# Side-chain changes in a nanobody designed against a Salmonella chaperone

The target was a CesD/SycD/LcrH family type III secretion system chaperone from Salmonella enterica.

Target sequence: MINDDNAGLSGVDVDELIKAIHGGATLKTLNGISDEVMDELHNMAYAFYQNEKLDEAIALYRFLYIYDFYNAEYAMGIGAILQLKKQYDKAIDFYALAYALSRHDYRPMFYAGECNLMLGKLIQAKECFKIVKEESDEKSLTDKAEIYLNVINERCGDFKSDEEMKNVHGNE

Starting nanobody, numbered sequentially along the chain: QVQLVESGGGLVQAGGSLRLSCAASGSISNIAVMGWYRQAPGKQRELVAAITYHGITMYADSVKGRFTLSRDNAKNTVYLQMNSLKPEDTAVYYCNVNGRRNYWGQGTQVTVSS

Predicted complex (target, then binder):
């Protein structure tokens, strides 16, 4: 409980907490944050993200991630913001963490594919999209992955076949 | 087809140090997270530390400040430096590569005597 004198009511002034986090408050300063407050911070981080206030959003997501790094959604949020900032290598790292934390969610693999494509790492991008197409149960995601695979194959039509590369690895 | 070769475990007195290493054979994608998990008898396997391709690290709260994870991408190897070891650190430590597939090492025993 951040505010002990209000434990039974709304107790926590989320706007004050957001200001503290944006001002550089650390875990040592803000210990004892309840799950409910964490959820409200996450909702606000997502709202900042949706409104393209990326610096405000990433500050909240980084706090959430440091406080609870087992939550894949926080790593996912950081990855998404970094992708919008065109920091694709760093975005891939956070998508990798999100995927490792929640192996049944293929969204991070799909977004890592997009980041690899933007970096020109075509073999890595194809692998990401193939995994999504082959492993995900979400049709909207697999349809999007297939569209990317088709586009990559069309642009690389002058190259040798992508599938049977005779154990040649990572040469894109 | 990633094979993991672990080394560095053993018996050490409380307050001592050990360094674990894990070398991965084969091609490691840039989405692969490498790290260490541990499992004490009768307990669930838990994350100790993980590191991404470009060096972002995660540590369990119980090991922060005492353990340091590093990664050498040229050798596909991770190193876990374990300092100020406590008896509660006693466990089998498993190397993990978590990318397209989830690969596990055979485990190495770390025993910390008091």
């Amino acid at each position: 409980m951040i505010n002990d004198d209000n434990a039974g009511l709304s107790g926590v002034d989320v706007d004050e907490l957001i200001k503290a986090i944006h001002g550089g408050a650390t875990l040592k300063t803000l210990n004892g944050i309840s799950d409910e407050v964490m959820d409200e911070l996450h909702n606000m981080a997502y709202a900042f993200y949706q409104n393209e206030k990326l610096d405000e959003a990433i500050a909240l997501y980084r706090f959430l991630y440091i406080y609870d790094f087992y939550n894949a959604e926080y790593a996912m949020g950081i990855g998404a913001i970094l992708q919008l900032k065109k920091q694709y290598d760093k975005a891939i790292d956070f998508y990798a963490l999100a995927y490792a934390l929640s192996r049944h969610d293929y969204r991070p693999m799909f977004y890592a594919g997009e980041c690899n494509l933007m970096l020109g790492k075509l073999i890595q991008a194809k692998e990401c999209f193939k995994i999504v197409k082959e492993e995900s149960d979400e049709k909207s995601l697999t349809d999007k992955a297939e569209i990317y695979l088709n586009v990559i194959n069309e642009r690389c039509g002058d190259f040798k076949s992508d599938e049977e590369m005779k154990n040649v690895h990572g040469n894109e | 087809q990633v094979q993991l070769v672990e080394s560095g475990g053993g018996l050490v007195q409380a307050g001592g140090s050990l360094r674990l290493s894990c070398a991965a054979s084969g091609s490691i994608s840039n989405i692969a997270v490498m790290g260490w998990y541990r499992q004490a008898p009768g307990k669930q396997r838990e994350l100790v530390a993980a590191i991404t391709y470009h060096g972002i690290t995660m540590y369990a709260d119980s090991v922060k400040g005492r353990f340091t994870l590093s990664r050498d991408n040229a050798k596909n190897t991770v190193y876990l430096q374990m300092n100020s070891l406590k008896p509660e650190d006693t466990a089998v430590y498993y190397c993990n590569v978590n990318g397209r597939r989830n690969y596990w090492g055979q485990g190495t025993q770390v025993t910390v005597s008091s």

Nothing was measured in a lab: every structure and every effect described here is a computed prediction.

## CDR1 and CDR2 against the target's helices

The first candidate, I31L+I56L, was evaluated for its effect on binding, and the prediction was neutral. In CDR1, leucine kept isoleucine's contacts with target A96, M109 and A112 and also reached C128. In CDR2, L56 stayed against target F94 but left D93. The pose shifted, and binder H54 gained a hydrogen bond to the backbone of target D89. Both changes preserved size and hydrophobicity, which may be why they were tolerated. The starting design remained the running best.

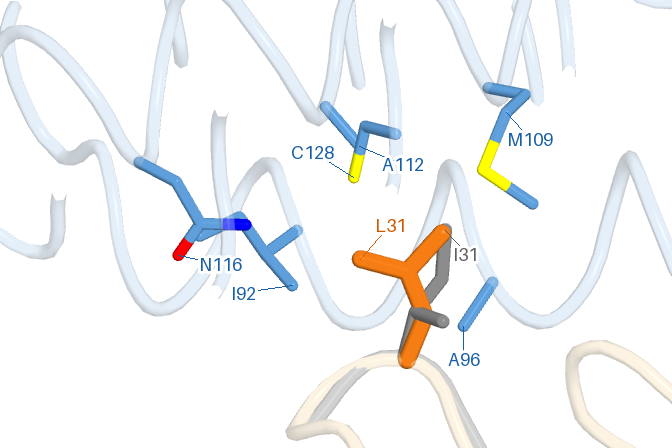
I31L, with the old side chain in gray, the new one in orange, and target residues including A96, M109, A112 and C128 in blue. Dashes in these pictures mark polar contacts in a single prediction; only those that persist from model to model count as bonds in the text.

The V33T+T52Y form was predicted to grip the target far less tightly. V33 in CDR1 had rested on the nonpolar target residues A96, L97 and A100, while T52 in CDR2 had hydrogen-bonded to target D93 and touched L97. The candidate could not be placed reliably on the target, so its contacts are unknown. A hydroxyl on a greasy surface or a bulky ring in a small space could each have been responsible. Neither change was kept.

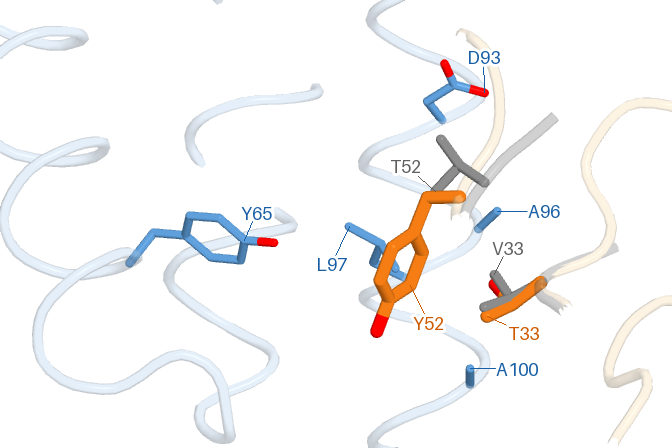
V33T+T52Y laid onto the earlier design's pose, near target Y65, D93, A96, L97 and A100.

## CDR3 and the target's I131 region

The G99F variant showed better predicted binding. Glycine in CDR3 had made a backbone hydrogen bond to target R103. Phenylalanine gave this up and grazed target Y99, M109, E127 and I131, while the pose shifted and binder H54 bonded to the backbone of target D89. Such light contacts explain the gain only in part, and replacing a flexible glycine may also have steadied the loop. This candidate became the running best.

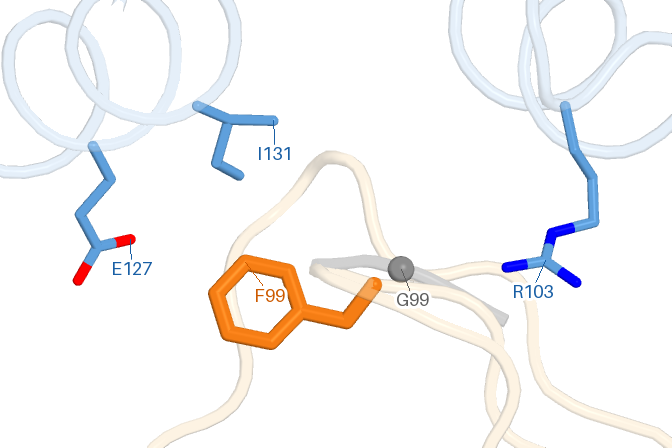
G99F beside target R103, E127 and I131.

## Polar and nonpolar contacts across the loops

For H54Q+I56A, both in CDR2, the computed effect on binding was unfavorable. Glutamine still lay against target D89 and D93 and kept the bond from its own backbone to D93, but it lost histidine's side-chain hydrogen bonds to D93 and the D89 backbone. Alanine only brushed target D93, where isoleucine had covered D93, F94 and L97. Binder S29 and N30 also lost their bonds to target Q124. Either change could account for the decline, and both were dropped.

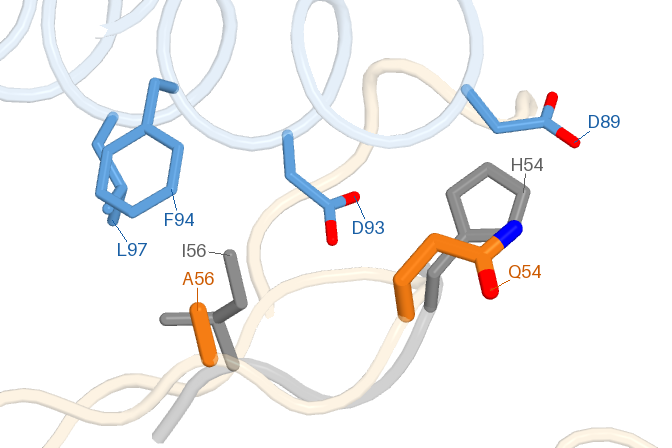
H54Q+I56A with target D89, D93, F94 and L97.

The N30R+R100P form was expected to hold the target much more weakly. N30 in CDR1 had hydrogen-bonded to target N116 and, through its backbone, to Q124, whereas arginine found no lasting partner. In CDR3, proline added target M109 and E127 to the I131 contact of R100. The pose moved, bringing some new packing but separating binder I31 from target M109 and breaking the bond from binder H54 to target D89. The extra packing apparently could not offset these losses, and the running best stood.

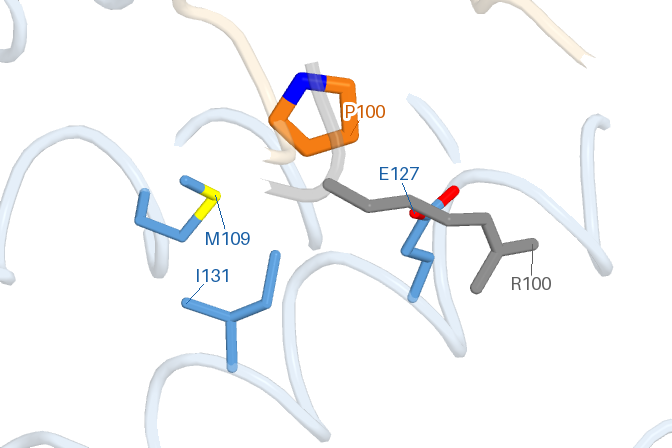
R100P near target M109, E127 and I131, with the old binder laid onto the new pose.

The I28T+V33I variant showed far poorer predicted binding. In CDR1, I28 had only skimmed target Q124, and V33 had sat against target A96. No dependable pose emerged for the candidate, so contacts cannot explain the result. This was the second steep fall involving a replacement of V33, which suggests a sensitive position, though another change accompanied it each time. The pair was discarded.

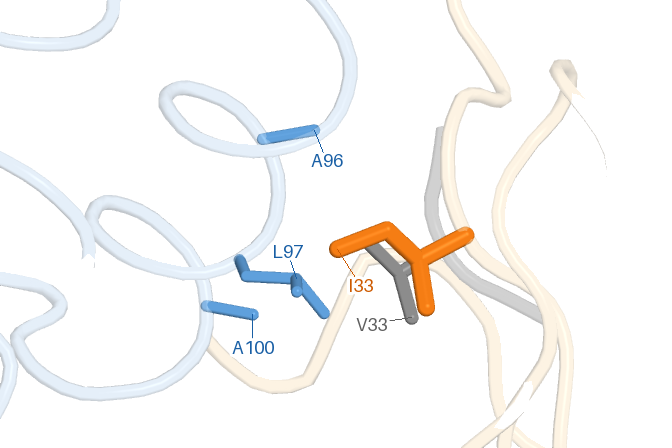
V33I laid onto the earlier design's pose, beside target A96, L97 and A100.

N30S was assessed alone, and the prediction was strongly unfavorable. Serine made only faint contact with target I92 and Q124, losing both of asparagine's hydrogen bonds, to target N116 and Q124. The bonds from binder S29 to target Q124 and from binder H54 to the target D89 backbone went too, although binder V33 gained target A100. Since neither short serine nor long arginine reproduced its contacts, asparagine's reach and amide group probably suit this spot. N30 stayed.

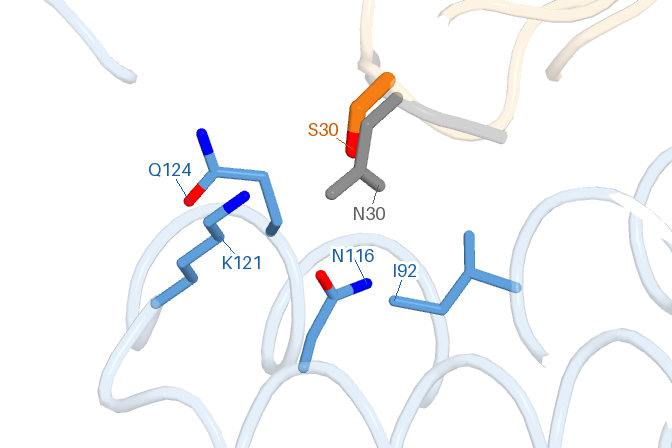
N30S among target I92, N116, K121 and Q124.

## Around target D93 and A96

The I31M+I56T form was predicted to grip the target more tightly. Methionine kept target A96, M109 and A112, and its longer, flexible chain also reached Y95. Threonine lost target L97 but stayed against D93 and F94, adding a hydrogen bond to D93. Elsewhere, binder L47 and F99 settled against target Y70 and M109 respectively, and binder S29 lost its bond to target Q124. Fuller nonpolar packing and a hydroxyl beside a carboxylate were both plausible benefits, but their shares cannot be separated. Both changes joined G99F in the running best.

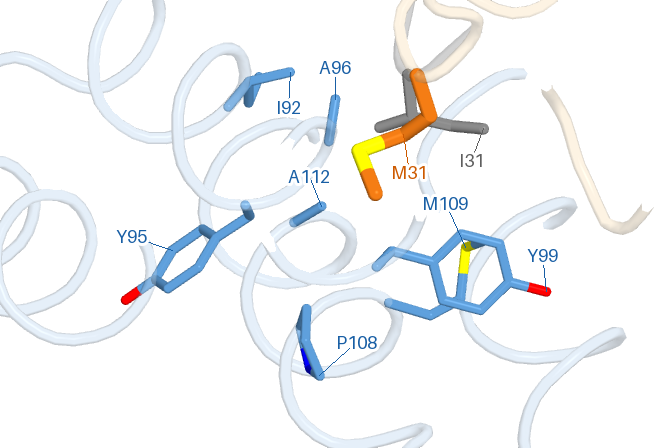
I31M with target residues including Y95, A96, M109 and A112.

The Y53I+N102F variant showed poorer modelled binding. Position 53 in CDR2 made only glancing contact with target D93, before and after. In CDR3, N102 had no regular partner, whereas phenylalanine leaned on target R103, and binder N98 lost its contact with target A100. These small differences do not clearly identify the cause. Neither change was carried forward.

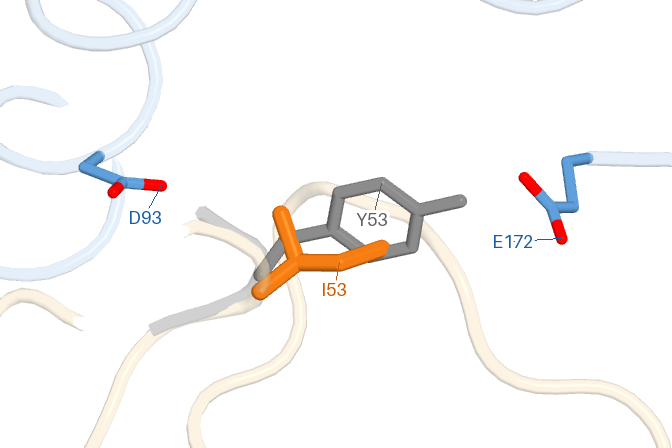
Y53I near target D93 and E172.

For T52N, the predicted effect on binding was strongly unfavorable. Threonine had hydrogen-bonded to the side chain of target D93 and lain against L97. Asparagine bonded to the D93 backbone instead and lost L97. Binder T56 gained a backbone bond to target D93, but binder M31 and L47 parted from target Y95 and Y70. Threonine probably fits because it offers both a hydroxyl for the acid and a methyl group for the leucine. T52 was retained.

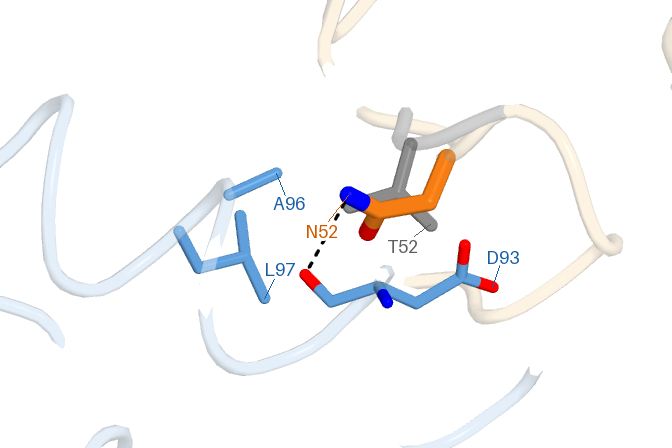
T52N beside target D93, A96 and L97.

The M31F+R100K form was computed to hold the target about as tightly as the running best. Phenylalanine kept all of methionine's partners and added target Y99 and P108. Lysine preserved arginine's contact with target I131 and its salt bridge to E135, and the backbone of binder F99 gained a bond to target Y99. There seemed to be room for a ring at position 31 and for either positive side chain at 100, but more contact brought no clear gain. The running best was unchanged.

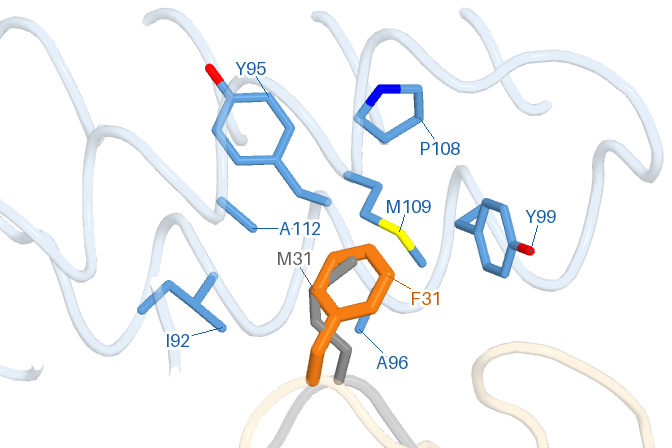
M31F with target residues including Y95, Y99, P108 and M109.

The Y53N variant showed poorer predicted binding. Like tyrosine, asparagine hardly met target D93, so the contacts do not explain the loss. Both candidates that removed Y53 fared worse, which hints that the ring might support the shape of CDR2. Tyrosine stayed in place.

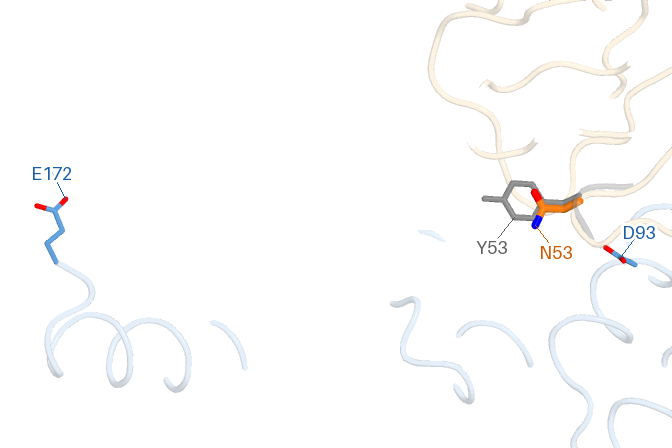
Y53N near target D93 and E172.

T52I+Y59F was evaluated next, and the computed effect was strongly unfavorable. Isoleucine still lay against target D93 and L97 but had no hydroxyl to bond with D93. Position 59 in CDR2 just grazed target F69 with either ring. The backbones of binder G55 and T56 picked up bonds to target D93, while binder M31 lost target Y95 and binder V33 lost target A96 and L97. The missing hydroxyl at 52 was the likelier cause, in line with T52N, although Y59F was not tested separately. Both changes were dropped.

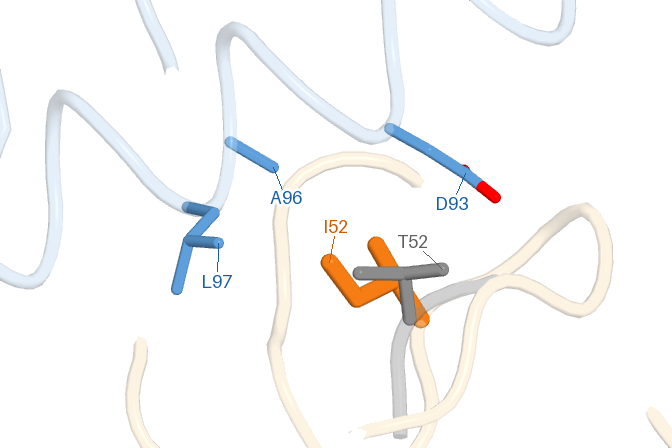
T52I beside target D93, A96 and L97.

## The flanks of CDR2 and CDR3

The N102Q form was predicted to grip the target about as tightly as before. Neither amide made a persistent contact with the target, so lengthening this CDR3 side chain by one carbon presumably altered little at the interface. The running best kept N102.

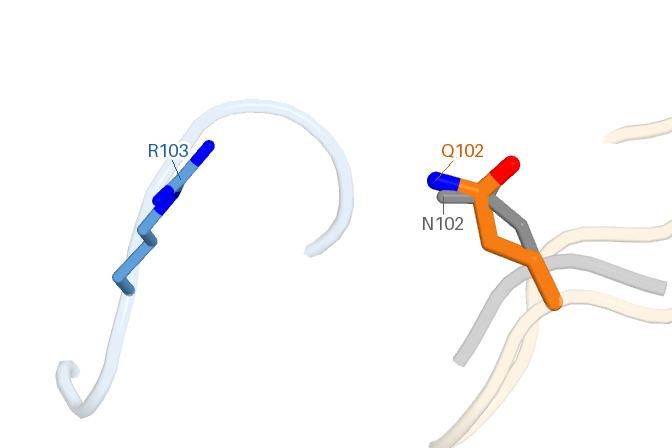
N102Q near target R103.

The M58K variant showed better predicted binding. Methionine in CDR2 had rested against target F69 and L97. Lysine kept only F69, and framework residue L47 of the binder lost its contact with target Y70, so the contacts do not account for the gain. A positive charge may suit this generally acidic target, but no new salt bridge appeared. M58K was carried into the running best.

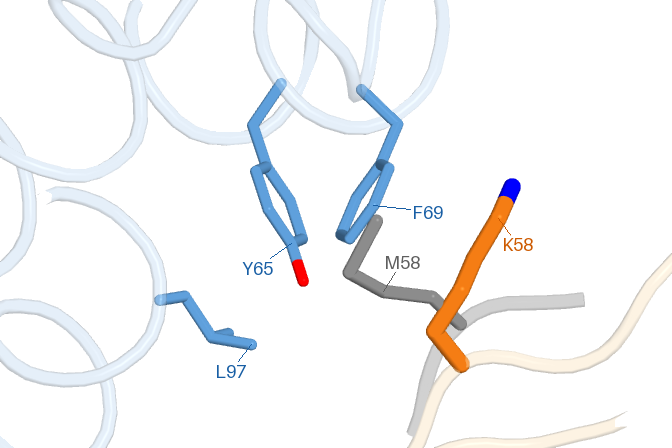
M58K with target Y65, F69 and L97.

## CDR3 beside target M109

For F99L, the predicted effect on binding was neutral. Phenylalanine had by now been lying against target M109, E127 and I131, whereas leucine merely brushed target Y99. Binder R100 gained a salt bridge to target E134, which may have offset the lost packing. Alternatively, the earlier benefit at position 99 may have come from replacing glycine more than from adding a ring. F99 was retained.

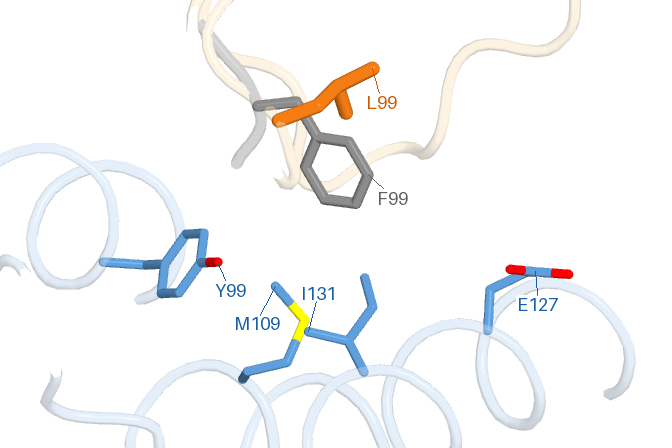
F99L among target Y99, M109, E127 and I131.

## The whole interface

The best design overall carried I31M+I56T+M58K+G99F. It was predicted to bind far better than the starting nanobody, and its interface was modelled with confidence.

Final sequence: QVQLVESGGGLVQAGGSLRLSCAASGSISNMAVMGWYRQAPGKQRELVAAITYHGTTKYADSVKGRFTLSRDNAKNTVYLQMNSLKPEDTAVYYCNVNFRRNYWGQGTQVTVSS

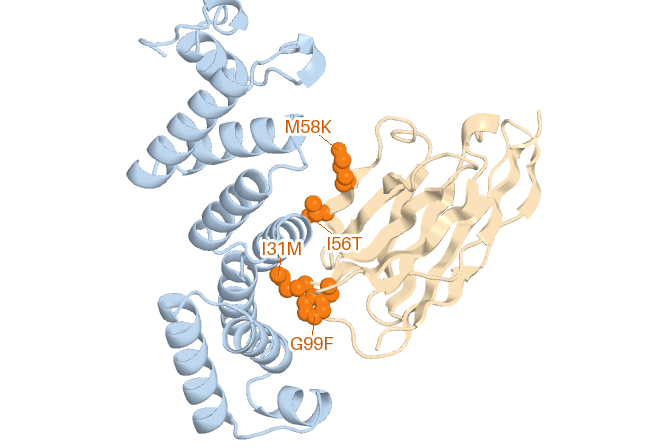
The final complex, with the target in pale blue, the binder in pale orange and the side chains that differ from the start as orange spheres.

The predictions favor a binder that surrounds target D93 with hydrogen bonds from T52, H54 and T56, with H54 also reaching target D89, and that holds target N116 and Q124 through N30. The evidence is firmest for threonine at 52 and asparagine at 30, where single changes caused large predicted losses.

They also favor a hydrophobic side chain at binder position 31, against target A96, M109 and A112, where several shapes appeared to fit, and valine at 33, against target A96 and L97. In CDR3, phenylalanine at 99 did better than glycine, and leucine served about as well as phenylalanine. Either arginine or lysine at 100 could pair with target E135. Lysine at binder position 58 and tyrosine at 53 were preferred for reasons the contacts leave open.

The predictions argue against replacing binder N30, T52 or Y53. Less certainly, because these changes came in pairs, they also argue against altering V33 or H54, trimming position 56 to alanine, or placing proline at 100.